# Nanobody mutants against the MqsR family toxin of *Megamonas hypermegale*

Target, a type II toxin-antitoxin system MqsR family toxin: MSSIDDIEEFLCKVRVLIANNKFRFLKKRKKNMISLALLGLTPEDIPEIIAELRYENYSSGPEDDRDREDKNCIWVFGYQYEEYEIYIKLKITTEELLNISFHIAEYPMKYPHKN

Starting nanobody, numbered sequentially from its first residue: DVQLVESGGGLVQAGGSLRLSCAASGFTFSTYLMYWGRQAPGKGREWVSGILGDGDATAYASSVKGRFTISRDNAKNTLYLQMNNLKPEDTALYYCVKSQSSSLAYPVRSPSSLYWGQGTQVTVSS

The two are predicted to dock like this:
């Protein structure tokens, strides 16, 4: 579990990358596109939502990306959008912010720093 | 020894301007992401603005966008925040932060790797 300081540093990096057009969303994941359709959103809406994340939205990470042998790079956040809770998984690569998951949460999420 | 020393705060009337400085030492300043945070009395911390090591990429909180400008002078190891059109809600202790790594891609490892300045007080009267 990360401290508030660690989360805020990660979110600073996230905001800088988004503001400078260094953002990529994984459209190939079916769950992502199905959820966007259900939410009435398009991929172009996603950066604004991610830039609004705060430390209260933190759920877990950093964790290893086992598929890529990358250590301590996977971060998970939850975001309330209307009546839905959105599961958001992020990774910073050498070049950009990668949004791996953006879909309706299948189970209630936990928020270690939310009051 | 990492040291971050903020200056340039003070009392100013609404609509006024201030320029904050953060003098950095003890690390390779030009390679680190730096940012400004602030904390108003009795409130939680708020991220204000960030800037990459080369100075080309910046970001701002929505509450300050268009009014504040972050910059850095890597030859002088100094981070700046130009604050224009100040409002009473900008009243806070402002502090600069050195990121934990020299690269955006490196994972955050430990809170002991973050370094904070002591802060400089900005007070905006109505």
């Amino acid at each position: 579990m990360s401290s508030i300081d660690d989360i805020e540093e990660f979110l600073c990096k996230v905001r800088v990358l988004i503001a400078n057009n260094k953002f990529r969303f994984l459209k190939k994941r079916k769950k992502n596109m199905i959820s966007l359709a259900l939410l009435g959103l398009t991929p172009e809406d996603i950066p604004e939502i991610i830039a609004e994340l705060r430390y209260e939205n933190y759920s877990s990470g950093p964790e290893d990306d086992r598929d890529r042998e990358d250590k301590n790079c996977i971060w998970v956040f939850g975001y309330q959008y209307e009546e839905y809770e959105i599961y958001i998984k992020l990774k910073i690569t050498t070049e950009e912010l990668l949004n791996i998951s953006f879909h309706i949460a299948e189970y209630p999420m936990k928020y270690p720093h939310k009051n | 020894d990492v040291q971050l020393v903020e200056s340039g705060g003070g009392l100013v009337q609404a609509g006024g301007s201030l320029r904050l400085s953060c003098a950095a030492s003890g690390f390779t300043f030009s390679t680190y992401l730096m940012y400004w945070g602030r904390q108003a009395p009795g409130k939680g911390r708020e991220w204000v603005s960030g800037i990459l090591g080369d100075g080309d990429a910046t970001a701002y909180a929505s509450s300050v966008k268009g009014r504040f400008t972050i910059s850095r002078d890597n030859a002088k190891n100094t981070l700046y925040l130009q604050m224009n059109n100040l409002k009473p809600e900008d009243t806070a202790l402002y502090y600069c932060v050195k990121s934990q790594s020299s690269s955006l891609a490196y994972p955050v490892r430990s809170p002991s790797s973050l370094y904070w300045g002591q802060g400089t007080q900005v007070t905006v009267s109505s």

Nothing here was measured: the structures, the contacts and every change in affinity are computed predictions.

## CDR2 and the two ends of CDR3

The starting nanobody was the first template. The mutant Gln100Glu/Leu114Asp changed two CDR3 positions, and its predicted affinity was much lower, so the template stayed as it was. In the template, the Gln100 side chain hydrogen-bonded to the target's Asp6 and Glu9, its backbone also bonded to Glu9, and Leu114 packed against the target's Asp5 and Glu9. The mutant's modelled complex was too uncertain to show what replaced these contacts. Both mutations placed a negative charge beside acidic target residues, so repulsion is a likely reason, though the pair cannot show which mutation mattered more.

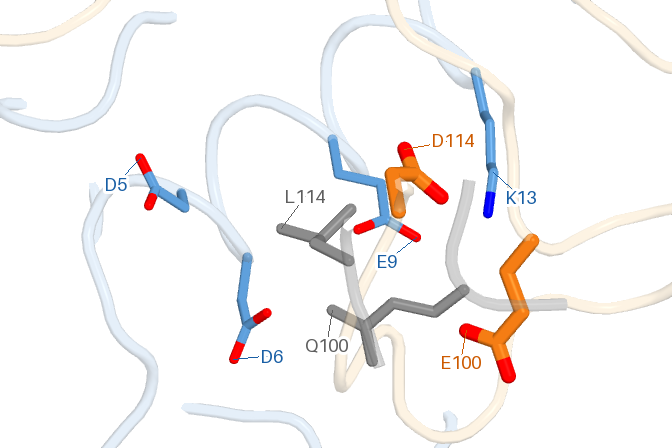
Close-up of Gln100Glu/Leu114Asp near the target's Asp5, Asp6, Glu9 and Lys13, with the old side chains in gray, the new ones in orange and the target's residues in blue. Dashes in these pictures mark polar contacts in a single prediction; a bond that most other predictions lack is treated as absent in the text.

Leu52Trp/Ser99Arg paired a CDR2 mutation with one early in CDR3. Predicted affinity again fell far below the template's, and neither mutation was kept. Leu52 had packed against the target's Val16, and Ser99 against its Glu9. No trustworthy pose came out of the modelling, so the new contacts are unknown. A positive charge at position 99 ought to suit Glu9, so simple charge matching does not explain the drop.

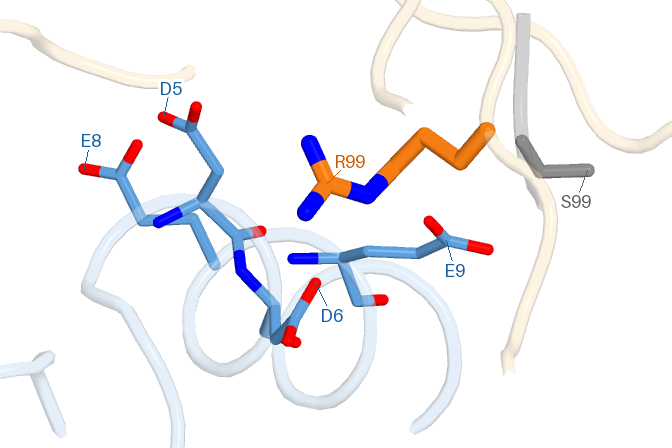
Close-up of Ser99Arg, laid onto the pose of the earlier design, with the target's Asp5, Asp6, Glu8 and Glu9.

With Gly50Ser/Pro111Leu, in CDR2 and CDR3, predicted affinity was essentially unchanged, and the template was retained. Gly50 made only light contact with the target's Cys12 and Val16, and Ser50 did the same. Position 111 had no lasting contact with the target before or after. Elsewhere, the binder's Leu104 began to pack against Val16, while Leu33 lost its packing on Lys13, Trp47 on Cys12 and Ala59 on Arg15. Serine is still a small residue, which probably explains why position 50 accepted it.

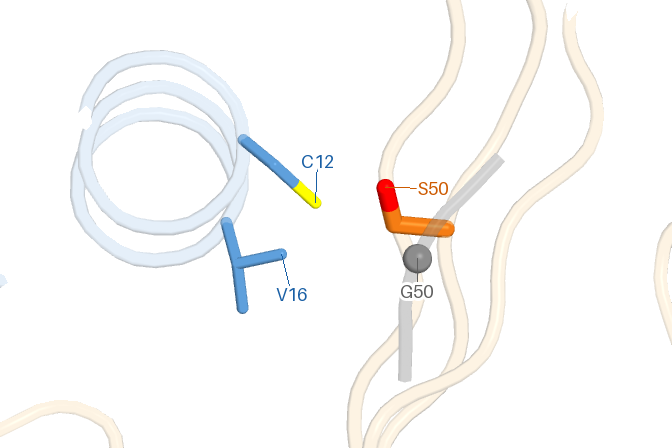
Close-up of Gly50Ser beside the target's Cys12 and Val16.

Leu52Trp/Leu114Val returned to one position in CDR2 and one near the end of CDR3. There was no real change in predicted affinity, and the template carried on unaltered. Trp52 only grazed Val16, which Leu52 had packed against. Val114 kept a light contact with Glu9 and lost Asp5, perhaps because valine is shorter than leucine. Among the neighbors, the binder's Ser62 gained a hydrogen bond to the target's Glu52 and Leu104 gained packing on Val16, but Ala57 lost its packing on Asn20 and Gln100 its side-chain hydrogen bond to Glu9. Because Trp52 was tolerated here, Ser99Arg becomes the likelier culprit in the previous Trp52 mutant, although the different partners leave room for doubt.

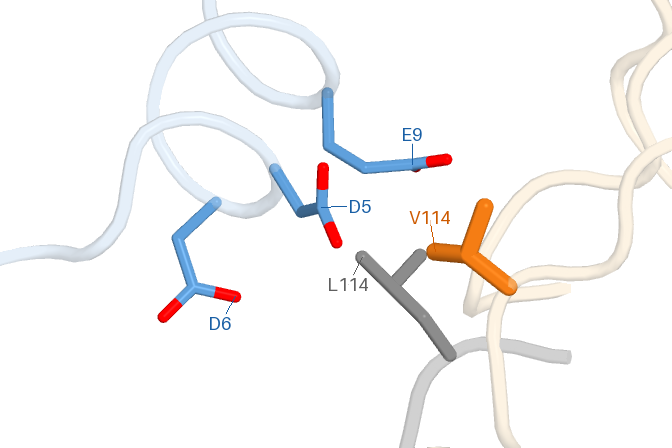
Close-up of Leu114Val with the target's Asp5, Asp6 and Glu9.

## The middle of CDR3

Tyr106Ser/Val108Pro altered two nearby CDR3 positions. Predicted affinity was much higher, and this mutant became the new template. Tyr106 had touched the target's Lys13 only lightly, whereas the backbone of Ser106 hydrogen-bonded to it. Val108 had brushed the target's Pro62; Pro108 instead packed against Asp6, Glu9 and Trp75. The binder's Ala105 also came to rest against Thr93, at the cost of the Ser101 side chain's hydrogen bond to Lys13. Nonpolar proline against aromatic Trp75 is a plausible source of the gain, but the two mutations were never separated.

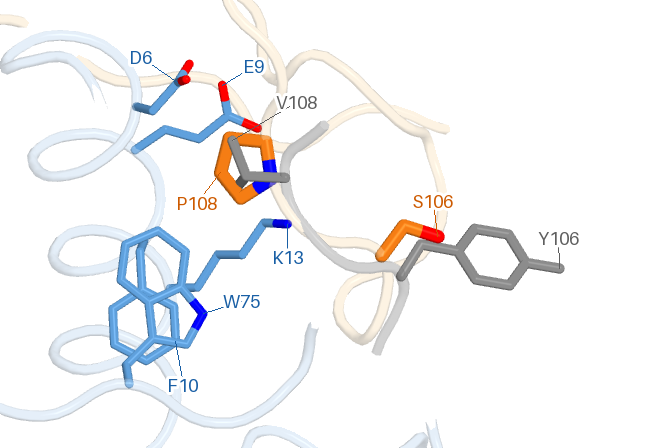
Close-up of Tyr106Ser/Val108Pro with the target's Asp6, Glu9, Phe10, Lys13 and Trp75.

In this new template, Gln100Arg/Ser101Asn changed two adjacent CDR3 residues. The result was a lower predicted affinity, and the mutant was dropped. The Gln100 side chain had hydrogen-bonded to Asp6; Arg100 formed salt bridges with Asp6 and Glu9 while keeping the backbone hydrogen bond to Glu9 and the packing against it. Asn101 grazed Glu9 just as Ser101 had. The one visible loss was Ala105's packing on Thr93. The contacts at position 100 look stronger on paper, so they do not explain the result.

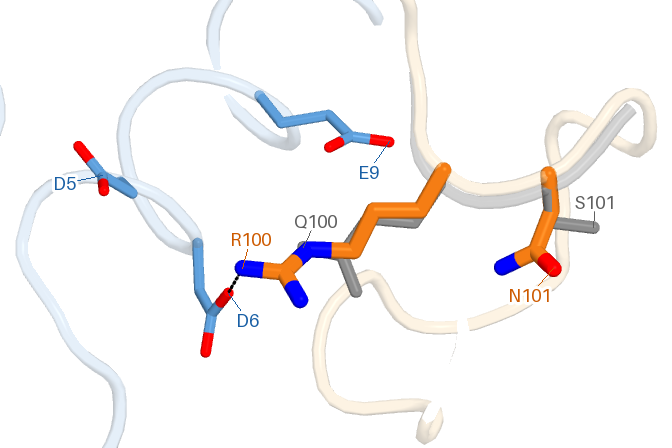
Close-up of Gln100Arg/Ser101Asn with the target's Asp5, Asp6 and Glu9.

Leu52Ser/Ser99Leu/Ala105Thr combined one CDR2 mutation with two in CDR3. It had a higher predicted affinity and replaced the template. Ser52 gave up the packing on Val16 and made no lasting contact. Leu99 packed against Cys12 as well as Glu9. Thr105 reached further than Ala105, packing against Ile92, Thr93, Thr94 and Glu95, and its side chain hydrogen-bonded to the backbone of Thr94. Ser101 gained backbone and side-chain hydrogen bonds to Glu9 and a side-chain one to Lys13. Against this, Leu33 lost its packing on Cys12 and Lys13, and Ala57 its packing on Asn20. Threonine's extra size and hydroxyl group may have helped, but the gain belongs to all three mutations together.

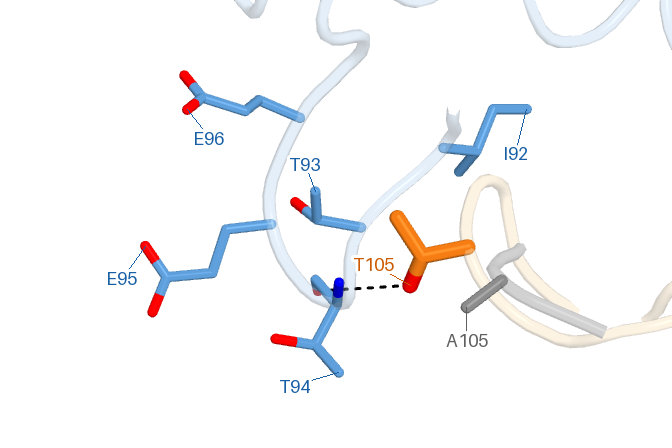
Close-up of Ala105Thr with the target's Ile92, Thr93, Thr94, Glu95 and Glu96.

## Thr58 in CDR2, and CDR3 opposite Ile92 to Glu95

Leu33Ile/Thr58Trp/Leu114Tyr spread its mutations over all three CDRs. Predicted affinity stayed about level with the new template, which was kept. Ile33 packed against Lys13, where Leu33 had made only light contact. Trp58 lost the backbone hydrogen bond that Thr58 made to the target's Asn20, and merely grazed Val16 and Ala19. Tyr114 packed against Asp5, Asp6 and Glu9 and added side-chain hydrogen bonds to Asp6 and Glu9. Farther off, the binder's Arg45 gained packing on the target's Ile4, and Thr105 lost its packing on Thr93. Tyrosine's polar hydroxyl suits the acidic residues, and that benefit may have been offset by the loss at position 58.

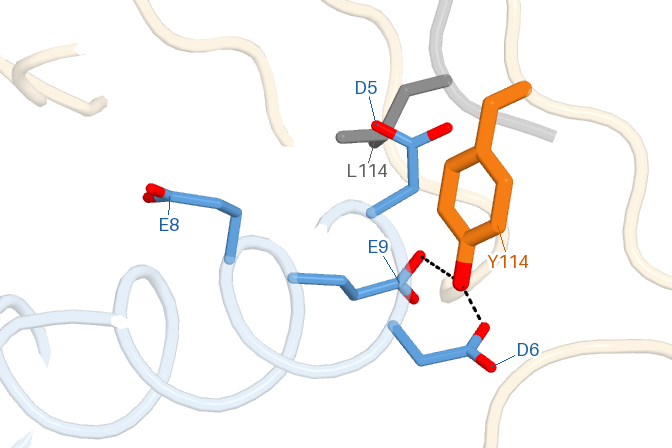
Close-up of Leu114Tyr with the target's Asp5, Asp6, Glu8 and Glu9.

Thr58Trp/Thr105Arg kept the tryptophan in CDR2 and added an arginine in CDR3. Its predicted affinity was lower than the template's, so neither mutation went forward. Trp58 again lacked the backbone hydrogen bond to Asn20 and only skimmed Val16, Ala19 and Asn20. Arg105 kept its packing on Ile92, Thr93 and Thr94 and its side-chain hydrogen bond to the Thr94 backbone, but no longer packed against Glu95. Ala57 gained packing on Asn20, Leu99 gained packing on Lys13, and Ser103 gained a backbone hydrogen bond to Lys13, while Ser101 lost its packing there. The contacts explain the drop only in part: Trp58 had been present in the previous mutant without a net loss, which casts some suspicion on Arg105.

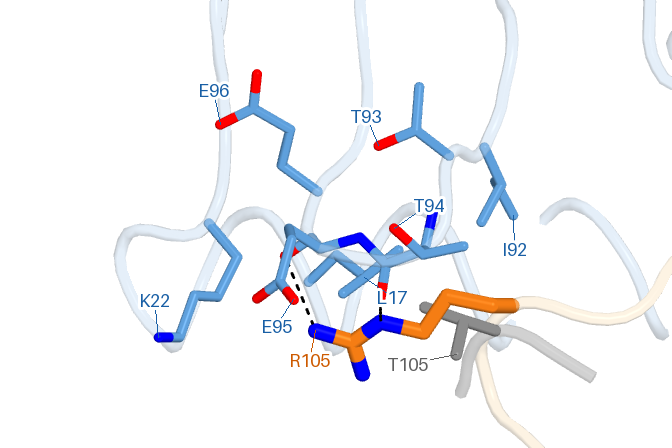
Close-up of Thr105Arg with the target's Leu17, Lys22, Ile92, Thr93, Thr94, Glu95 and Glu96.

In Thr105Leu/Leu114Arg, both mutations lay in CDR3. Predicted affinity was lower, and the template did not change. Leu105 packed against Leu17, Thr94, Glu95 and Glu96, but lost Ile92, Thr93 and the hydrogen bond to the Thr94 backbone. Arg114 formed a salt bridge with Asp5 and still packed against it, but gave up Glu9. Ser101 also lost its packing on Lys13. Leucine's side chain cannot hydrogen-bond, which probably contributed; the new salt bridge evidently did not make up the difference.

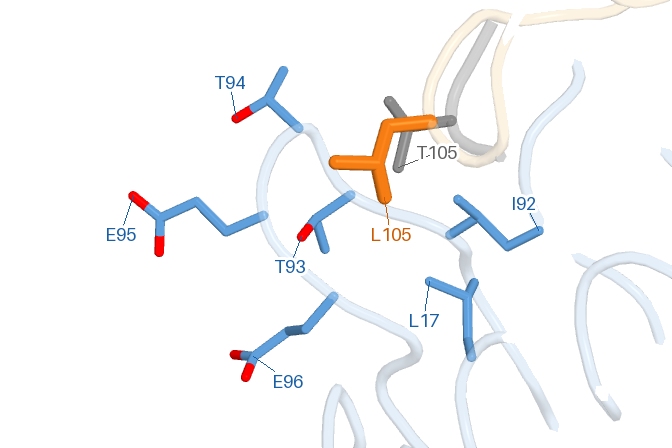
Close-up of Thr105Leu with the target's Leu17, Ile92, Thr93, Thr94, Glu95 and Glu96.

Asp56Asn/Thr105Ser joined a CDR2 mutation to a further change at position 105. Once more the predicted affinity was lower, and the mutant was set aside. Asn56 made the same light contact with Asn20 as Asp56. Ser105 packed only against Thr94 and lost the side-chain hydrogen bond to that residue's backbone. Leu99 gained packing on Lys13. Serine is smaller than threonine, which probably accounts for the reduced packing at 105.

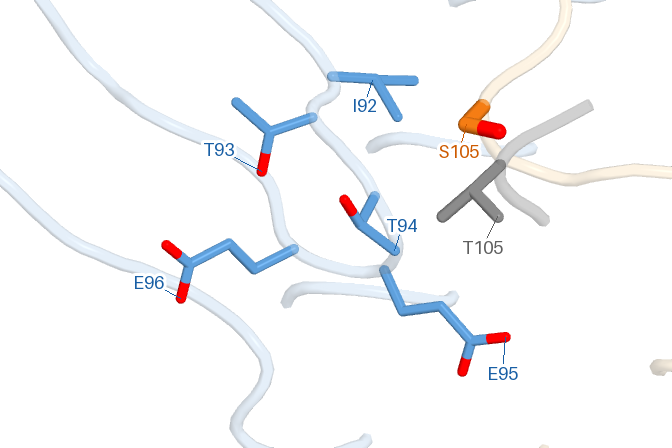
Close-up of Thr105Ser with the target's Ile92, Thr93, Thr94, Glu95 and Glu96.

## Around Lys13, Val16 and Asn20

Asp56Tyr/Ser106Ile covered the edge of CDR2 and the middle of CDR3. This gave a lower predicted affinity, and the template stood. Tyr56, despite its size, still only grazed Asn20. Ile106 kept the backbone hydrogen bond to Lys13. The losses fell on neighbors: Ser101 lost its side-chain hydrogen bond to Glu9 and its packing on Lys13, and Thr105 lost its hydrogen bond to the Thr94 backbone. Ser103 gained a backbone hydrogen bond to Lys13. Bulky isoleucine may have disturbed the loop around it, though Tyr56 cannot be ruled out.

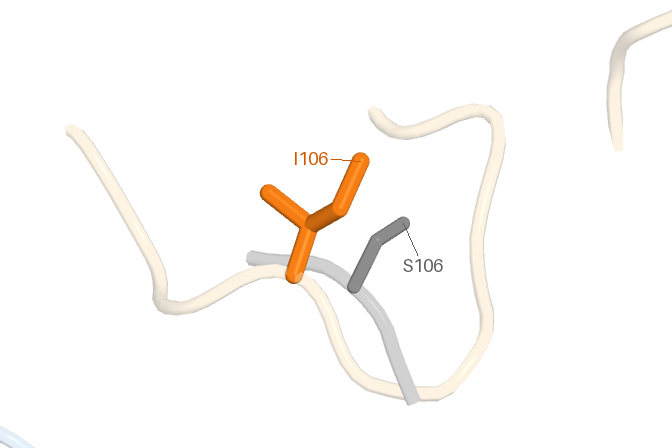
Close-up of Ser106Ile, where no target residue is close enough to be drawn.

Ala57Trp/Leu104Gly enlarged a CDR2 side chain and removed one in CDR3. Predicted affinity was much lower, and the mutant was discarded. Trp57 packed against Val16, Asn20 and Lys22, where Ala57 had only light contact with the first two. Leu104 had packed against Lys13, Val16 and Leu17; Gly104 retained just a light touch on Lys13. Thr105 lost its packing on Ile92 and Thr93, and Ser101 its packing on Lys13, while Leu99 gained packing on Lys13. Glycine has no side chain to cover the nonpolar Val16 and Leu17, a likely reason for the fall.

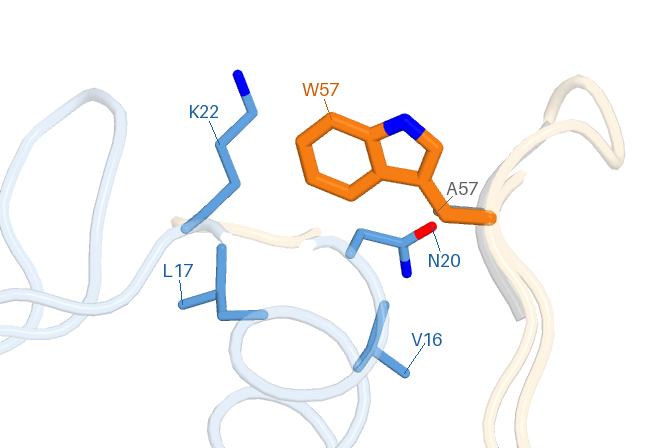
Close-up of Ala57Trp with the target's Val16, Leu17, Asn20 and Lys22.

Asp56Asn/Ser101Arg/Ser112Gly touched CDR2 once and CDR3 twice. Its predicted affinity was far below that of the template, which remained in place. Ser101 had bonded to Glu9 through backbone and side chain, and had hydrogen-bonded to Lys13 and packed against it. Arg101 kept only light contacts with both. Asn56 lost its touch on Asn20, and Gly112 grazed Ser3, Asp5 and Asp6 as Ser112 had. Leu99 exchanged Cys12 for Lys13, Ala57 gained packing on Asn20, and Ser103 gained a backbone hydrogen bond to Lys13. Placing arginine's positive charge near Lys13 was probably unfavorable.

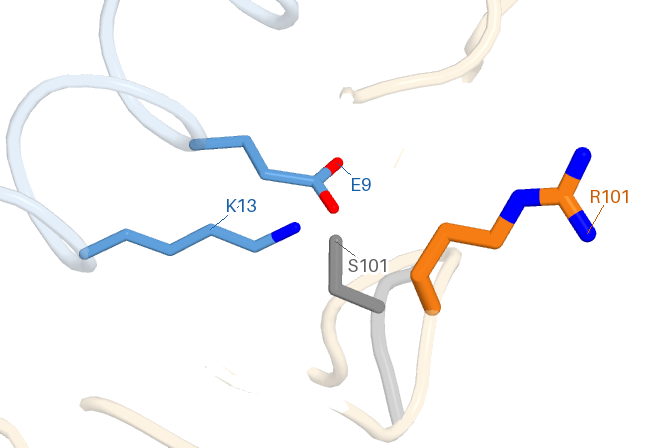
Close-up of Ser101Arg with the target's Glu9 and Lys13.

Ser101Tyr/Thr105His/Leu114Ser changed three CDR3 positions at once. Predicted affinity dropped steeply, and none of the three was adopted. At stake were Ser101's bonds to Glu9 and Lys13, Thr105's contacts from Ile92 to Glu95, and Leu114's packing on Asp5 and Glu9. The model of the mutant was too unsure to say which survived. Tyrosine is much larger than serine and may not have fitted at 101, but the three mutations cannot be told apart.

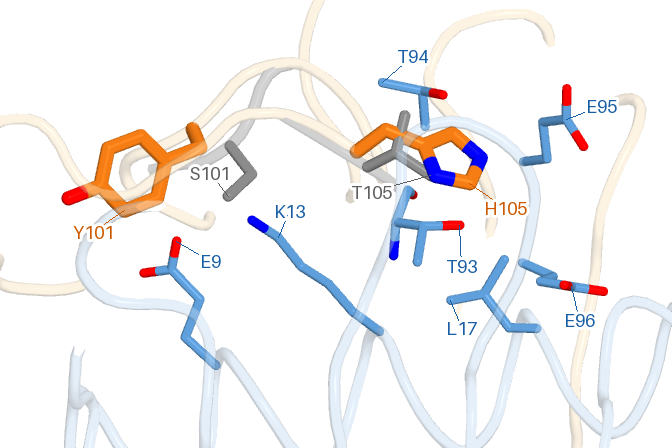
Close-up of Ser101Tyr/Thr105His with the target's Glu9, Lys13, Leu17, Thr93, Thr94, Glu95 and Glu96.

Gly50Arg/Ser106Ile paired CDR2 with CDR3 again. A much lower predicted affinity followed, and the template was unchanged. Gly50 had lightly touched Cys12 and Val16, and the Ser106 backbone had bonded to Lys13; what became of either could not be read from an unreliable model. Ile106 had come with a smaller drop beside Tyr56, so the long, charged Arg50 may have crowded the interface.

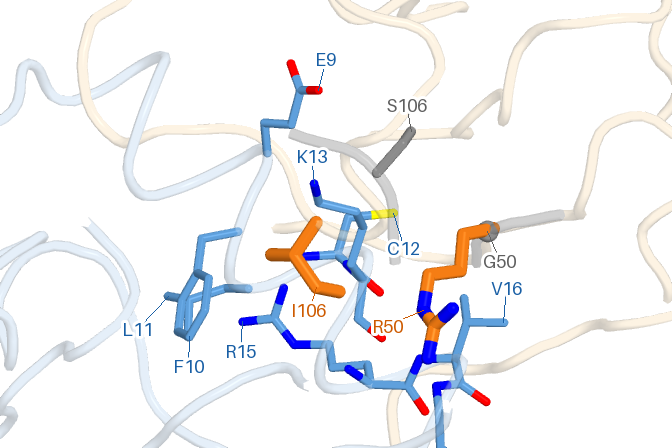
Close-up of Gly50Arg/Ser106Ile, laid onto the pose of the earlier design, with target residues including Cys12, Lys13, Arg15, Val16 and Leu17.

Leu33Gln/Leu104Glu replaced nonpolar residues in CDR1 and CDR3 with polar ones. Predicted affinity came out much lower, and both leucines stayed in the template. Gln33 lightly touched Lys13 and Val16. Glu104 formed a salt bridge with the target's Lys22 and packed against Leu17, but lost Lys13 and Val16. Thr58 lost its backbone hydrogen bond to Asn20, and Ser101 lost its side-chain bond to Glu9 and its packing on Lys13. There were small gains too: Ala57 packed against Asn20, Leu99 against Lys13 and Pro108 against Phe10. A charged side chain is probably a poor match for nonpolar Val16 and Leu17.

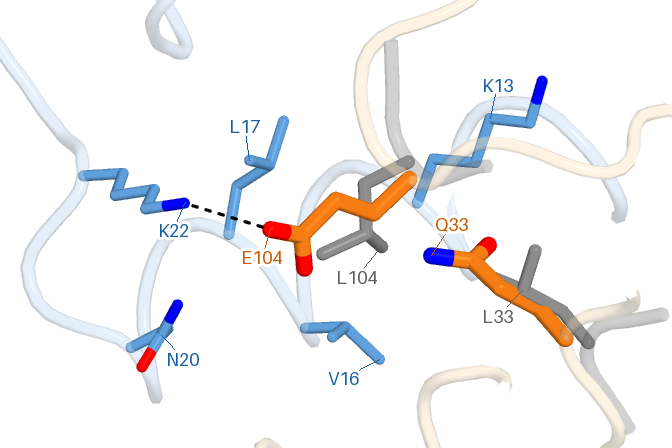
Close-up of Leu33Gln/Leu104Glu with the target's Lys13, Val16, Leu17, Asn20 and Lys22.

Gly50Phe/Ala57Tyr/Ser101Glu put two aromatic residues in CDR2 and an acid in CDR3. Predicted affinity was much lower, and the template held. Phe50 packed against Arg15, Val16 and Ala19, and Tyr57 against Val16 and Asn20. Leu33 also gained Val16, Tyr35 a hydrogen bond to Arg15, and the binder's Glu46 a salt bridge with the target's Arg54. Yet Glu101 lost every lasting contact, Trp47 lost Cys12, Thr58 its backbone hydrogen bond to Asn20, and Ala59 its packing on Arg15. Repulsion between Glu101 and Glu9 is a likely contributor.

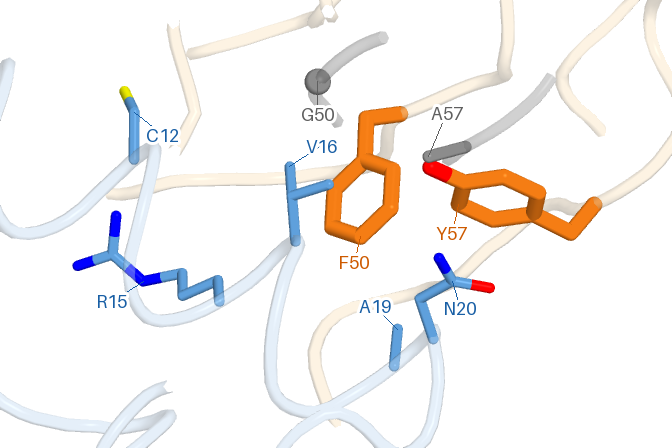
Close-up of Gly50Phe/Ala57Tyr with the target's Cys12, Arg15, Val16, Ala19 and Asn20.

## What this target wants from a binder

The best design overall was the template carrying Leu52Ser, Ser99Leu, Ala105Thr, Tyr106Ser and Val108Pro, with a predicted affinity much higher than that of the starting nanobody.

Final nanobody: DVQLVESGGGLVQAGGSLRLSCAASGFTFSTYLMYWGRQAPGKGREWVSGISGDGDATAYASSVKGRFTISRDNAKNTLYLQMNNLKPEDTALYYCVKLQSSSLTSPPRSPSSLYWGQGTQVTVSS

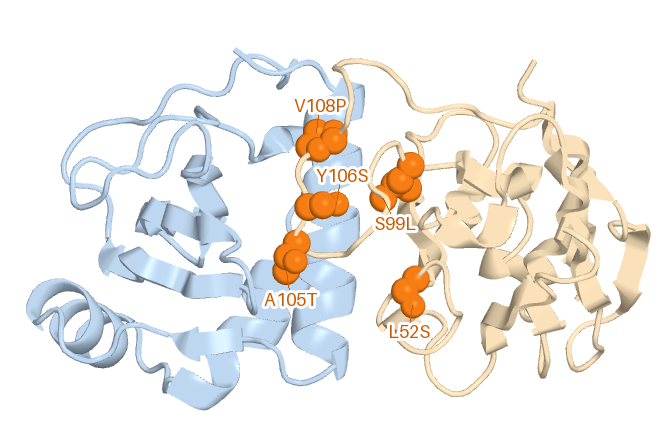
The whole final complex, with the target in pale blue, the binder in pale orange and the side chains that differ from the start as orange spheres.

The predictions favor a CDR3 that does most of the work. Position 101 calls for a small, polar serine between Glu9 and Lys13; mutants with arginine, tyrosine or glutamate there all fell far. Position 105 favors threonine, which both packs and hydrogen-bonds near Thr94; arginine, leucine, serine and histidine all came with losses. Position 104 favors leucine over Lys13, Val16 and Leu17, and both glycine and glutamate accompanied large drops. Each of these changes had partners, so the lessons are strong hints, not proofs.

Beside Asp5, Asp6 and Glu9, negative charge is best avoided, yet adding arginine at 99, 100 or 114 did not help either. Neutral glutamine suits 100, and leucine suits 114, where valine and tyrosine also appeared in mutants that held level. Leu99, Ser106 and Pro108 arrived in successful combinations, so their separate worth is open.

In CDR2, position 50 should stay small: serine was tolerated, while arginine and phenylalanine came with large losses. Position 52 seems permissive, and extra aromatic bulk at 57 added contacts without a predicted benefit. More contacts, or a new salt bridge, did not by themselves mean higher predicted affinity.